# Reshaping a minibinder against MiaA

The target is bacterial tRNA (adenosine(37)-N6)-dimethylallyltransferase, MiaA.

Target sequence: MNALVFGIKWERPVLRERITLRLKQRLDQGLIEEVERLHQEGVSWASLHFYGLEYRFIAAHLQGELNKNDMYQKLNSAIHTFAKQQEKWFRRMERKGVDIHWLDGEGDVLDQARSYL

Starting minibinder: SKRKEILEDLIKLLINYGLLEVKFKPNHLEVTLKIFVDYVSDAEKLKDEASKLLKEKGFKFSIEIIPKPELNGADIIIRIEFPQ

This is the structural model for those sequences.
Amino acid sequence: MNALVFGIKWERPVLRERITLRLKQRLDQGLIEEVERLHQEGVSWASLHFYGLEYRFIAAHLQGELNKNDMYQKLNSAIHTFAKQQEKWFRRMERKGVDIHWLDGEGDVLDQARSYL
Amino acid sequence: SKRKEILEDLIKLLINYGLLEVKFKPNHLEVTLKIFVDYVSDAEKLKDEASKLLKEKGFKFSIEIIPKPELNGADIIIRIEFPQ
């Protein structure tokens, strides 16, 4: 069975900016309100822990355990830490023999992937 | 070709979320795309978008979401059957 594995490579400062921007975009698109709605519809705070990292920190904010600024700062920091853990996991996959085709995120990633299809 | 077009559309949809695995069966009549997505809510949205693309082009397919709470996300597995 032949497999192609693609990953996007970003320069570290660009990756860090993209991670923060995505969190801001999700918050602007109503992520806090989404978590609040789920709880109002019957999802327990404990269950929200398993929806994702963001849901845990936002739930803590909604429960009065973190103010909004602390929630944002802690969540942003946790997402950056999680991204570093993912990078380590990808390197471990390569050491195990997975051939990852790293595409330049600054370029046209579809055009780069197309050459392998 | 319709095969190449749908694969490019799906890669374009998925590639920015993480590692995208594309597996071809030896007979090349079946392809599996697998990707891990950081947010379960994003996985559901991507499933809907991928389903729309595949239905519009008339392919037989299945899409599975496997939650991975220990990794803060979910795997999406798309299986596509291509006509001969």

All structures and changes in binding described here come from computer prediction, not from laboratory measurement.

## 1. K4R and Y39P

The starting design is the first baseline. K4, in its first helix, grazes target R114, while Y39, in its second, lies against target R26 and E54.

The pair is predicted to be helpful, and this mutant becomes the baseline. R4 reaches target L117, as does binder L7, while P39 keeps only target R26. Closer seating of the first helix may explain the gain, though neither substitution is tested alone.

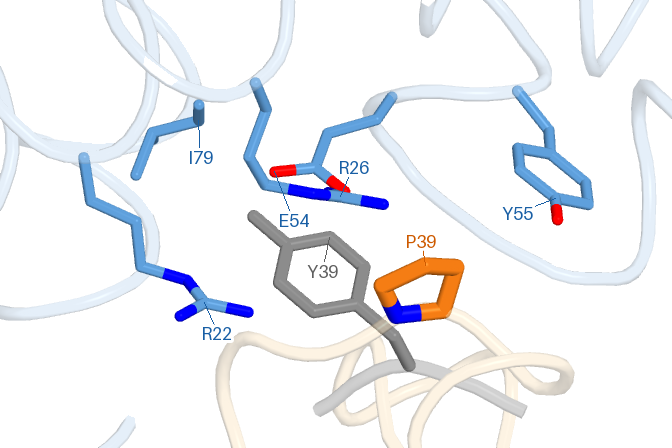
Y39P, with the old side chain in gray, the new one in orange, and target R22, R26, E54, Y55 and I79 in blue. The close-ups each come from a single predicted structure, whose polar contacts are dashed; the text counts only contacts that most of the models share.

## 2. L20Q, F36Y, V40I and L71Y

L20, in the binder's first strand, shares a backbone hydrogen bond with target F6. Binder loop residues F36 and L71 both bond to target Q86 and touch target F90 and F82, respectively. V40 brushes target Y55.

The result is a large predicted loss, so the baseline stays. The mutant cannot be placed reliably on the target, leaving no contacts to explain why.

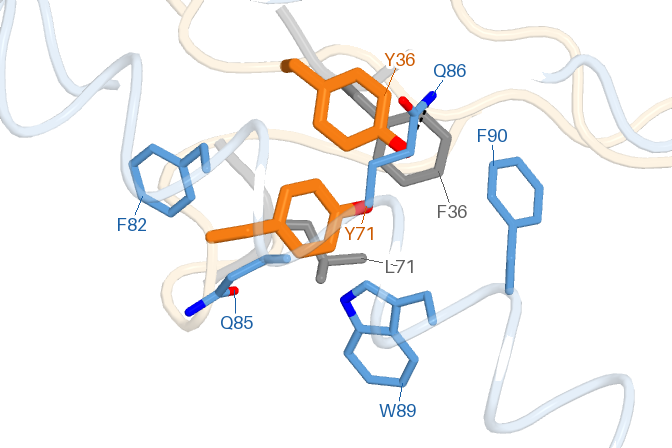
F36Y and L71Y beside target F82, Q86, W89 and F90.

## 3. I11D, F36T, V37R and S41Y

I11, in the binder's first helix, nestles against target L110, A113 and L117, and F36 meets target Q86 and F90. Binder V37 and S41 make only glancing contact.

This mutant is expected to be a far weaker binder and is dropped. No dependable binding position emerges. Placing aspartate against a hydrophobic patch is a plausible cause, but the other substitutions may contribute.

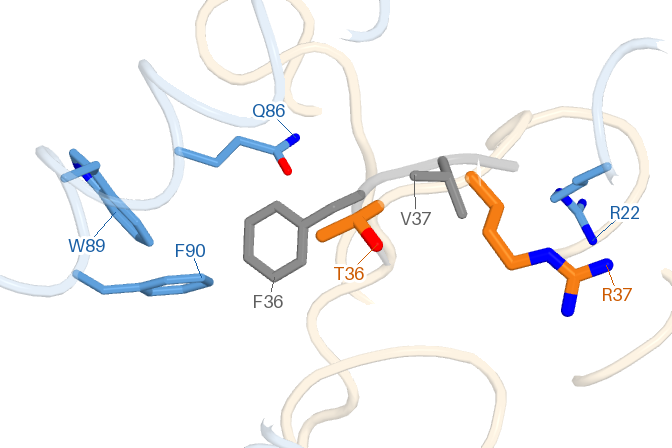
V37R and F36T, laid onto the earlier design's pose, with target R22, Q86, W89 and F90.

## 4. D38N

D38, in the loop before the binder's second helix, only skims target R22.

The substitution brings a predicted gain and joins the baseline. N38 hydrogen-bonds to target E54, and binder V37 meets target F82, although binder F36 loses its bond to target Q86. Asparagine probably suits the acidic neighbor because it removes a negative charge and adds a hydrogen bond donor at nearly the same size.

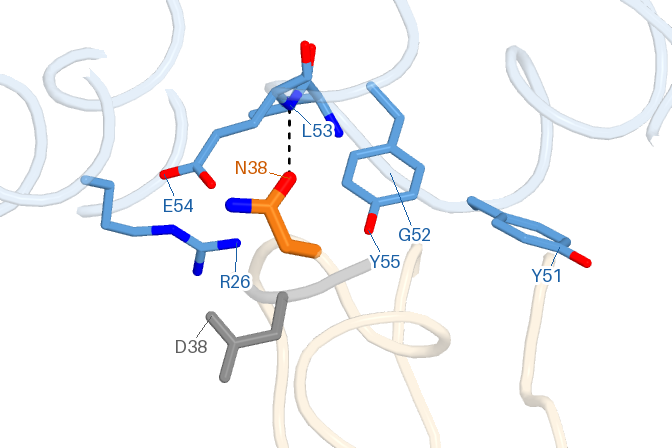
D38N, with the old binder laid onto the new pose, near target R26, Y51, L53, E54 and Y55.

## 5. E8D and L19E

In the binder's first helix, E8 touches target L110 and forms a salt bridge with target R114. L19, in the first strand, sits among target F90, M93 and I100.

The pair is predicted to be very harmful and is discarded. The binder shifts, leaving D8 near target D108 and E19 near target E87. Repulsion between these acids and the loss of leucine's hydrophobic contacts are both likely costs.

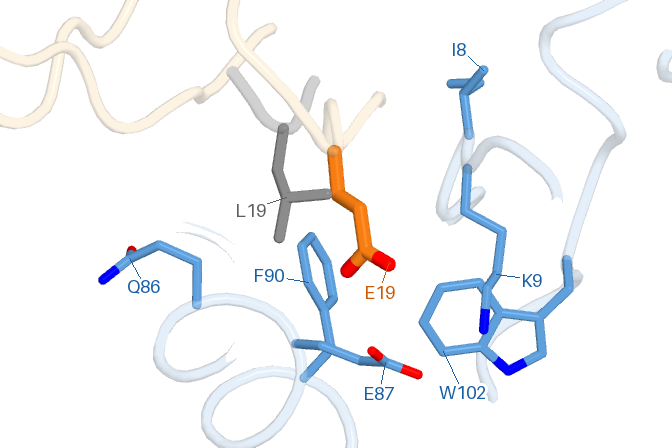
L19E, with the old binder laid onto the new pose, among target K9, E87, F90 and W102.

## 6. Y17R, E21P, F36N and P69K

In the binder's loops, Y17 grazes target R22, F36 contacts target Q86, W89 and F90, and P69 rests on target F50. Strand residue E21 lies against target V5.

A large predicted loss leaves the baseline unchanged. With no credible complex to inspect, the cause is uncertain, although proline, which lacks a backbone amide hydrogen, could disrupt the first strand.

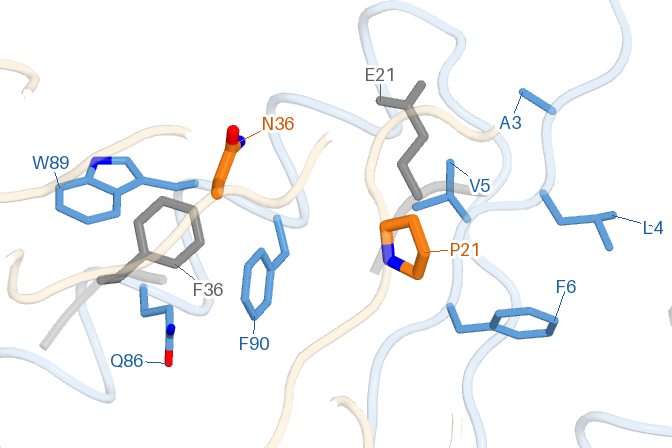
F36N and E21P, laid onto the earlier design's pose, with target V5, Q86, W89 and F90.

## 7. K23Y and V37I

K23, in the binder's first strand, lightly touches target N2 and A3, while loop residue V37 contacts target F82.

The pair is predicted to be harmless but offers no gain, so it is not kept. Y23 leans on target A3, and I37 on target I79 and A83. These contacts may be offset by a lost backbone bond between binder F24 and target N2.

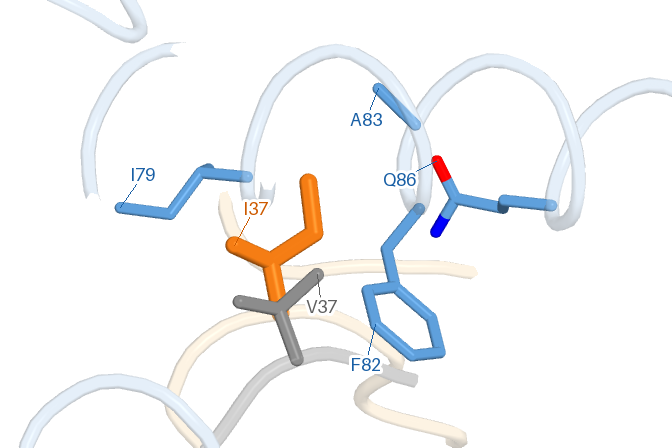
V37I beside target I79, F82, A83 and Q86.

## 8. L19P

Binder L19, which fits against target F90, M93 and I100, now changes alone.

The mutant is expected to be a much weaker binder and is set aside. Of those partners, P19 retains only target F90. Glutamate lost the same two in mutant 5, suggesting that this site needs a hydrophobic side chain with leucine's reach. Proline may also strain the strand.

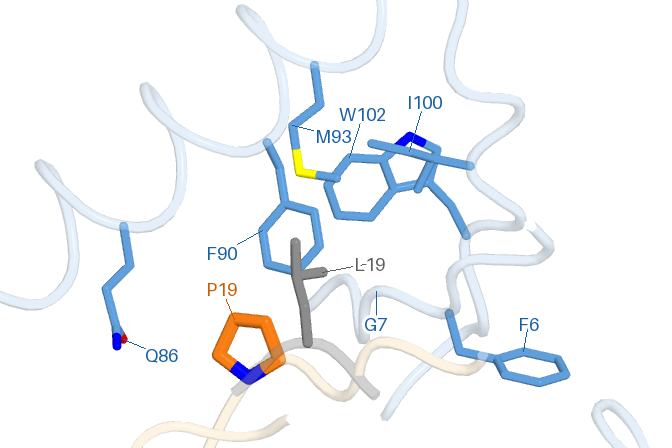
L19P among target F6, F90, M93, I100 and W102.

## 9. V22I and V37T

V22, in the binder's first strand, pairs with the backbone of target L4, and V37 touches target F82.

Predicted binding is about the same, and the baseline stands. I22 preserves the pairing and reaches target F6, while T37 makes only faint contacts. The effects may cancel, or both may simply be small.

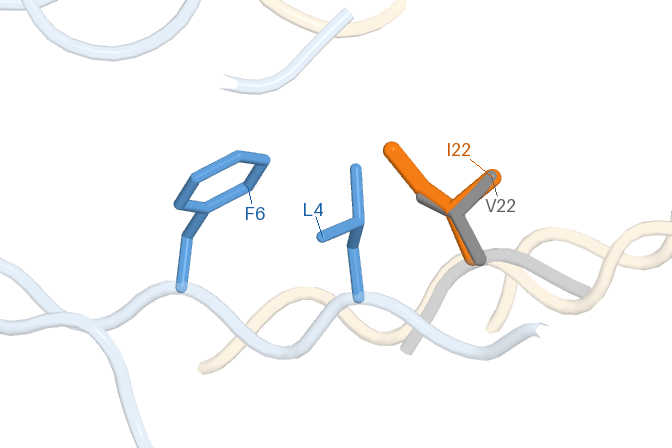
V22I next to target L4 and F6.

## 10. K12R

K12, in the binder's first helix, has no consistent target partner in this baseline.

The substitution is predicted to be harmless, without benefit, and is not adopted. R12 lies near the similarly charged target R114, but these flexible side chains can probably avoid each other.

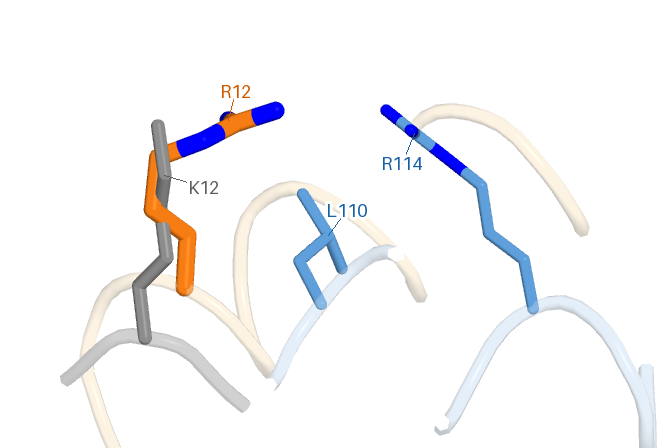
K12R near target L110 and R114.

## 11. E8R, I15W, L20I and V37I

Binder E8 forms its salt bridge with target R114, and I15, ending the first helix, fits against target F6, L103 and V109. L20 pairs with target F6, and V37 contacts target F82.

The combination is predicted to be very harmful and is dropped. It yields no trustworthy pose. Charge reversal beside target R114 and crowding by tryptophan are plausible causes. V37I is less suspect, having been tolerated in mutant 7.

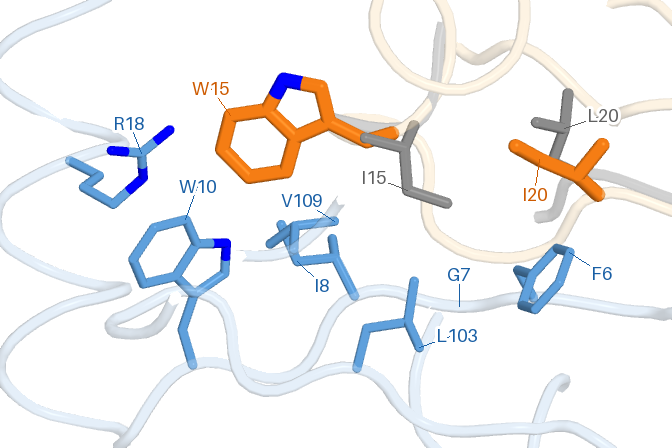
I15W and L20I, laid onto the earlier design's pose, with target F6, I8, L103 and V109.

## 12. F36D, V40A, E44K and P67F

Binder F36 lies against target Q86, W89 and F90, and V40 against target Y51. Neither E44, in the second helix, nor P67, in the third strand, has a regular partner.

This mutant is expected to be a stronger binder and becomes the baseline. F67 takes over target Y51, while A40 touches target Y55 and makes a backbone hydrogen bond to target E54. D36 keeps target F90, and K44 scarcely reaches the target. Binder K34 and I35 also engage target F90 and Q86, respectively. The smaller alanine may let the helix settle while phenylalanine adds aromatic contact, but this mutant cannot separate their contributions.

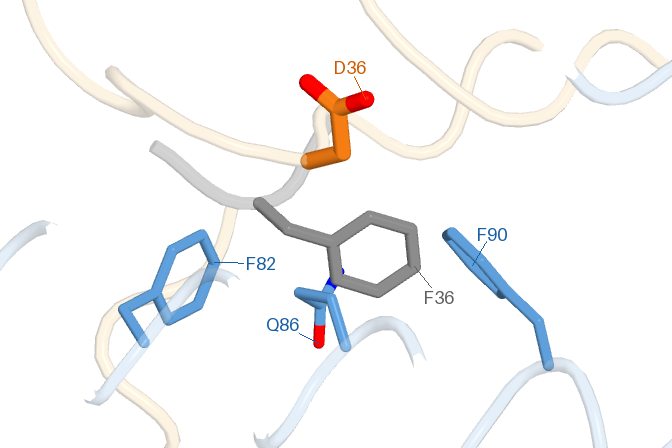
F36D, with the old binder laid onto the new pose, beside target F82, Q86 and F90.

## 13. I15F

Binder I15 now occupies a hydrophobic patch formed by target F6, I8 and L103.

The substitution gives a predicted loss, so isoleucine stays. F15 touches target I8 and V109 but gives up target F6 and L103. Both side chains are hydrophobic, so shape probably matters here, with a flat ring fitting less well than a compact, branched chain.

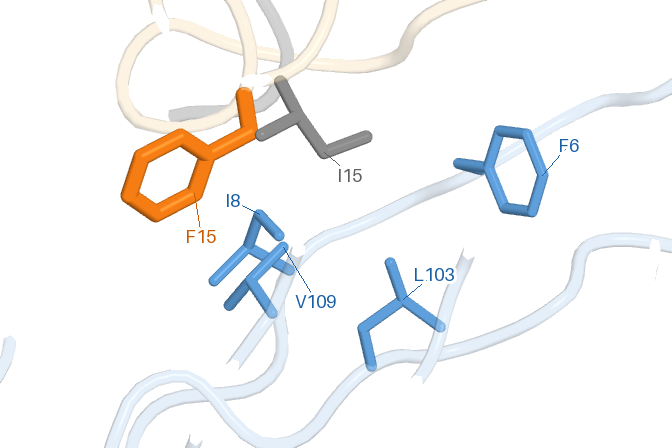
I15F among target F6, I8, L103 and V109.

## 14. L20I, A40G, L71I and G73A

Binder L20 pairs with target F6, and A40 contacts target E54 and Y55. L71 and G73, around the start of the binder's fourth strand, just brush target F82.

These modest chemical changes add up to a large predicted loss and are not retained. I20 keeps its backbone bond, but the binder shifts, G40 loses alanine's contacts, and I71 and A73 find no lasting partners. Glycine may loosen the second helix, though no single cause is established.

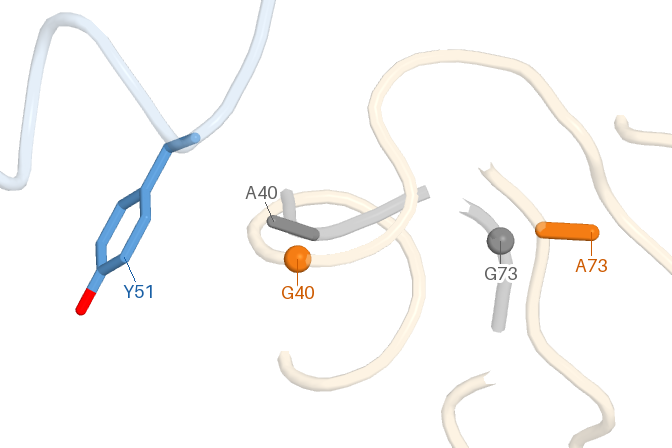
A40G and G73A, with the old binder laid onto the new pose, shown with target Y51.

## 15. D42S and K45E

In the binder's second helix, D42 forms salt bridges with target R22 and R26, while K45 has no stable contact.

The pair is predicted to be harmful, and the baseline holds. S42 hydrogen-bonds to target R22, and E45 takes over the salt bridges. Since these survive, the contacts do not readily explain the loss. The acid may be better placed at position 42.

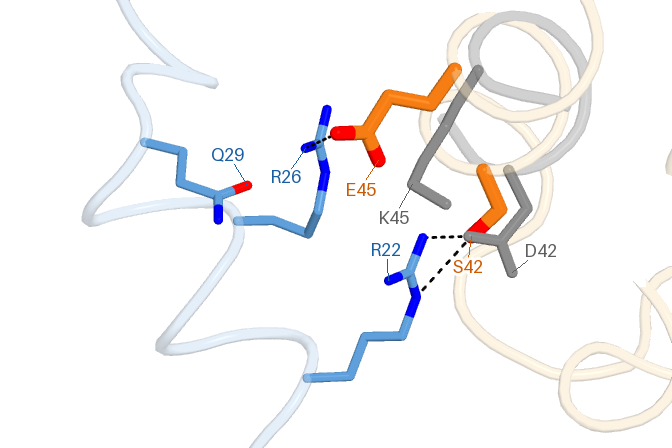
D42S and K45E near target R22, R26 and Q29.

## 16. V37A and N72L

Binder V37 now touches target I19. N72, in the fourth strand, meets target L53 and F82 and hydrogen-bonds to target R56.

The mutant is expected to bind about as well as the baseline, which stays. A37 retains target I19 and adds a backbone bond to target R22, while L72 keeps only target L53. The asparagine's hydrogen bond seems dispensable, unless the new bond compensates.

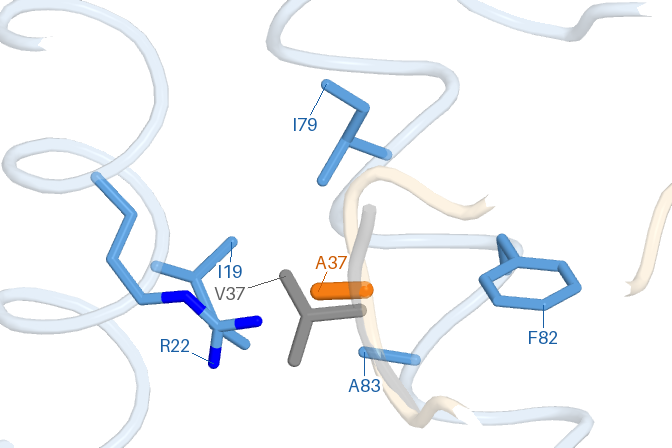
V37A with target I19, R22, I79, F82 and A83.

## 17. I15P, N38R, L71I and N72H

Binder I15 sits against target F6, I8 and L103, and N72 contacts target L53, R56 and F82. The binder's loop residues N38 and L71 touch the target only lightly in this baseline.

The set is predicted to be very harmful and is discarded. P15 hardly reaches target I8, R38 meets target E54, and H72 keeps target F82, which I71 only grazes. Proline probably leaves the hydrophobic patch unfilled and may distort the helix, although the other substitutions could share responsibility.

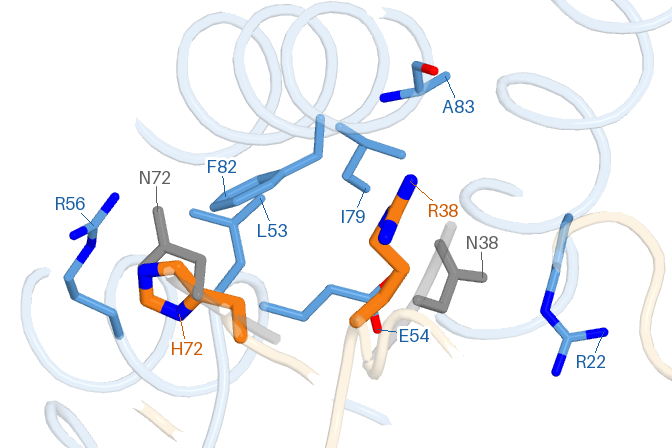
N38R and N72H with target R22, L53, E54, R56 and F82.

## 18. F67V

F67, in the binder's third strand, rests against target Y51.

This single substitution causes a large predicted loss, so phenylalanine remains. V67 loses target Y51 and merely skims target F50, while binder K34 and I35 lose their contacts with target F90 and Q86. The ring appears to steady the wider interface, which supports a role for P67F in mutant 12.

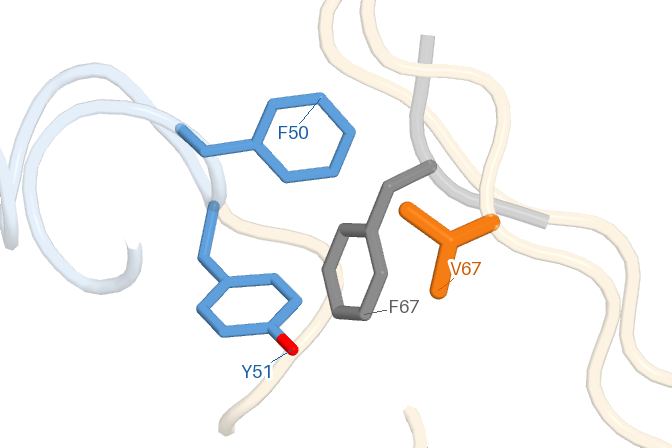
F67V beside target F50 and Y51.

## 19. E21K

E21, in the binder's first strand, lies alongside target V5.

Reversing its charge is predicted to be harmless but no improvement, and the baseline is kept. K21 also touches target V5, suggesting that the contact uses the hydrocarbon stem common to both side chains.

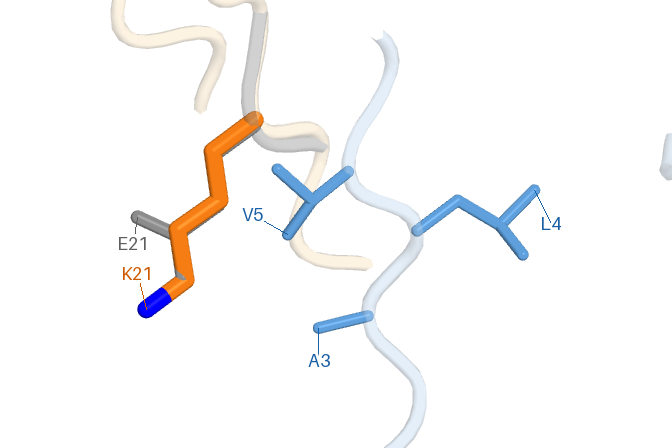
E21K next to target A3, L4 and V5.

## The resulting design

The best design is mutant 12, which carries K4R, F36D, D38N, Y39P, V40A, E44K and P67F. It is expected to be a far stronger binder than the starting design, and its interface is modelled with confidence.

Final sequence: SKRREILEDLIKLLINYGLLEVKFKPNHLEVTLKIDVNPASDAKKLKDEASKLLKEKGFKFSIEIIFKPELNGADIIIRIEFPQ

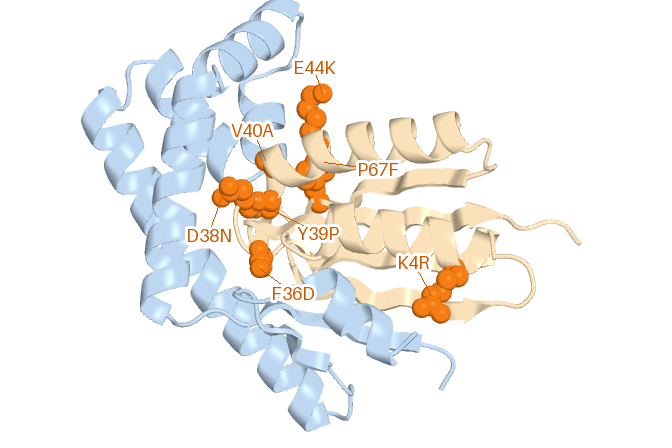
The whole final complex, with the target in pale blue, the binder in pale orange, and side chains that differ from the start as orange spheres.

## What MiaA wants from a binder

The predictions favor a binder strand whose positions 20, 22 and 24 pair with the backbone of target F6, L4 and N2, flanked by hydrophobic side chains. Leucine suits binder position 19, against target F90, M93 and I100, and isoleucine suits position 15, against target F6, I8 and L103. Binder I11 covers target L110 and L117, and E8 pairs with target R114, although these two are only changed alongside other substitutions.

Across the interface, the predictions favor an aromatic ring at binder position 67 for target Y51, and an acid at 42 for target R22 and R26. Near target E54, asparagine is preferred to aspartate at binder position 38. Proline at 39 and alanine at 40 belong to helpful combinations, but their separate value is unknown. Binder positions 12, 21, 22, 23, 37 and 72 tolerate some variation.

The changes to avoid, as predicted, are proline at binder position 19, a bulky ring at 15 and a small side chain at 67. With less certainty, the same goes for acids facing hydrophobic patches, proline at 15 or 21, and glycine at 40.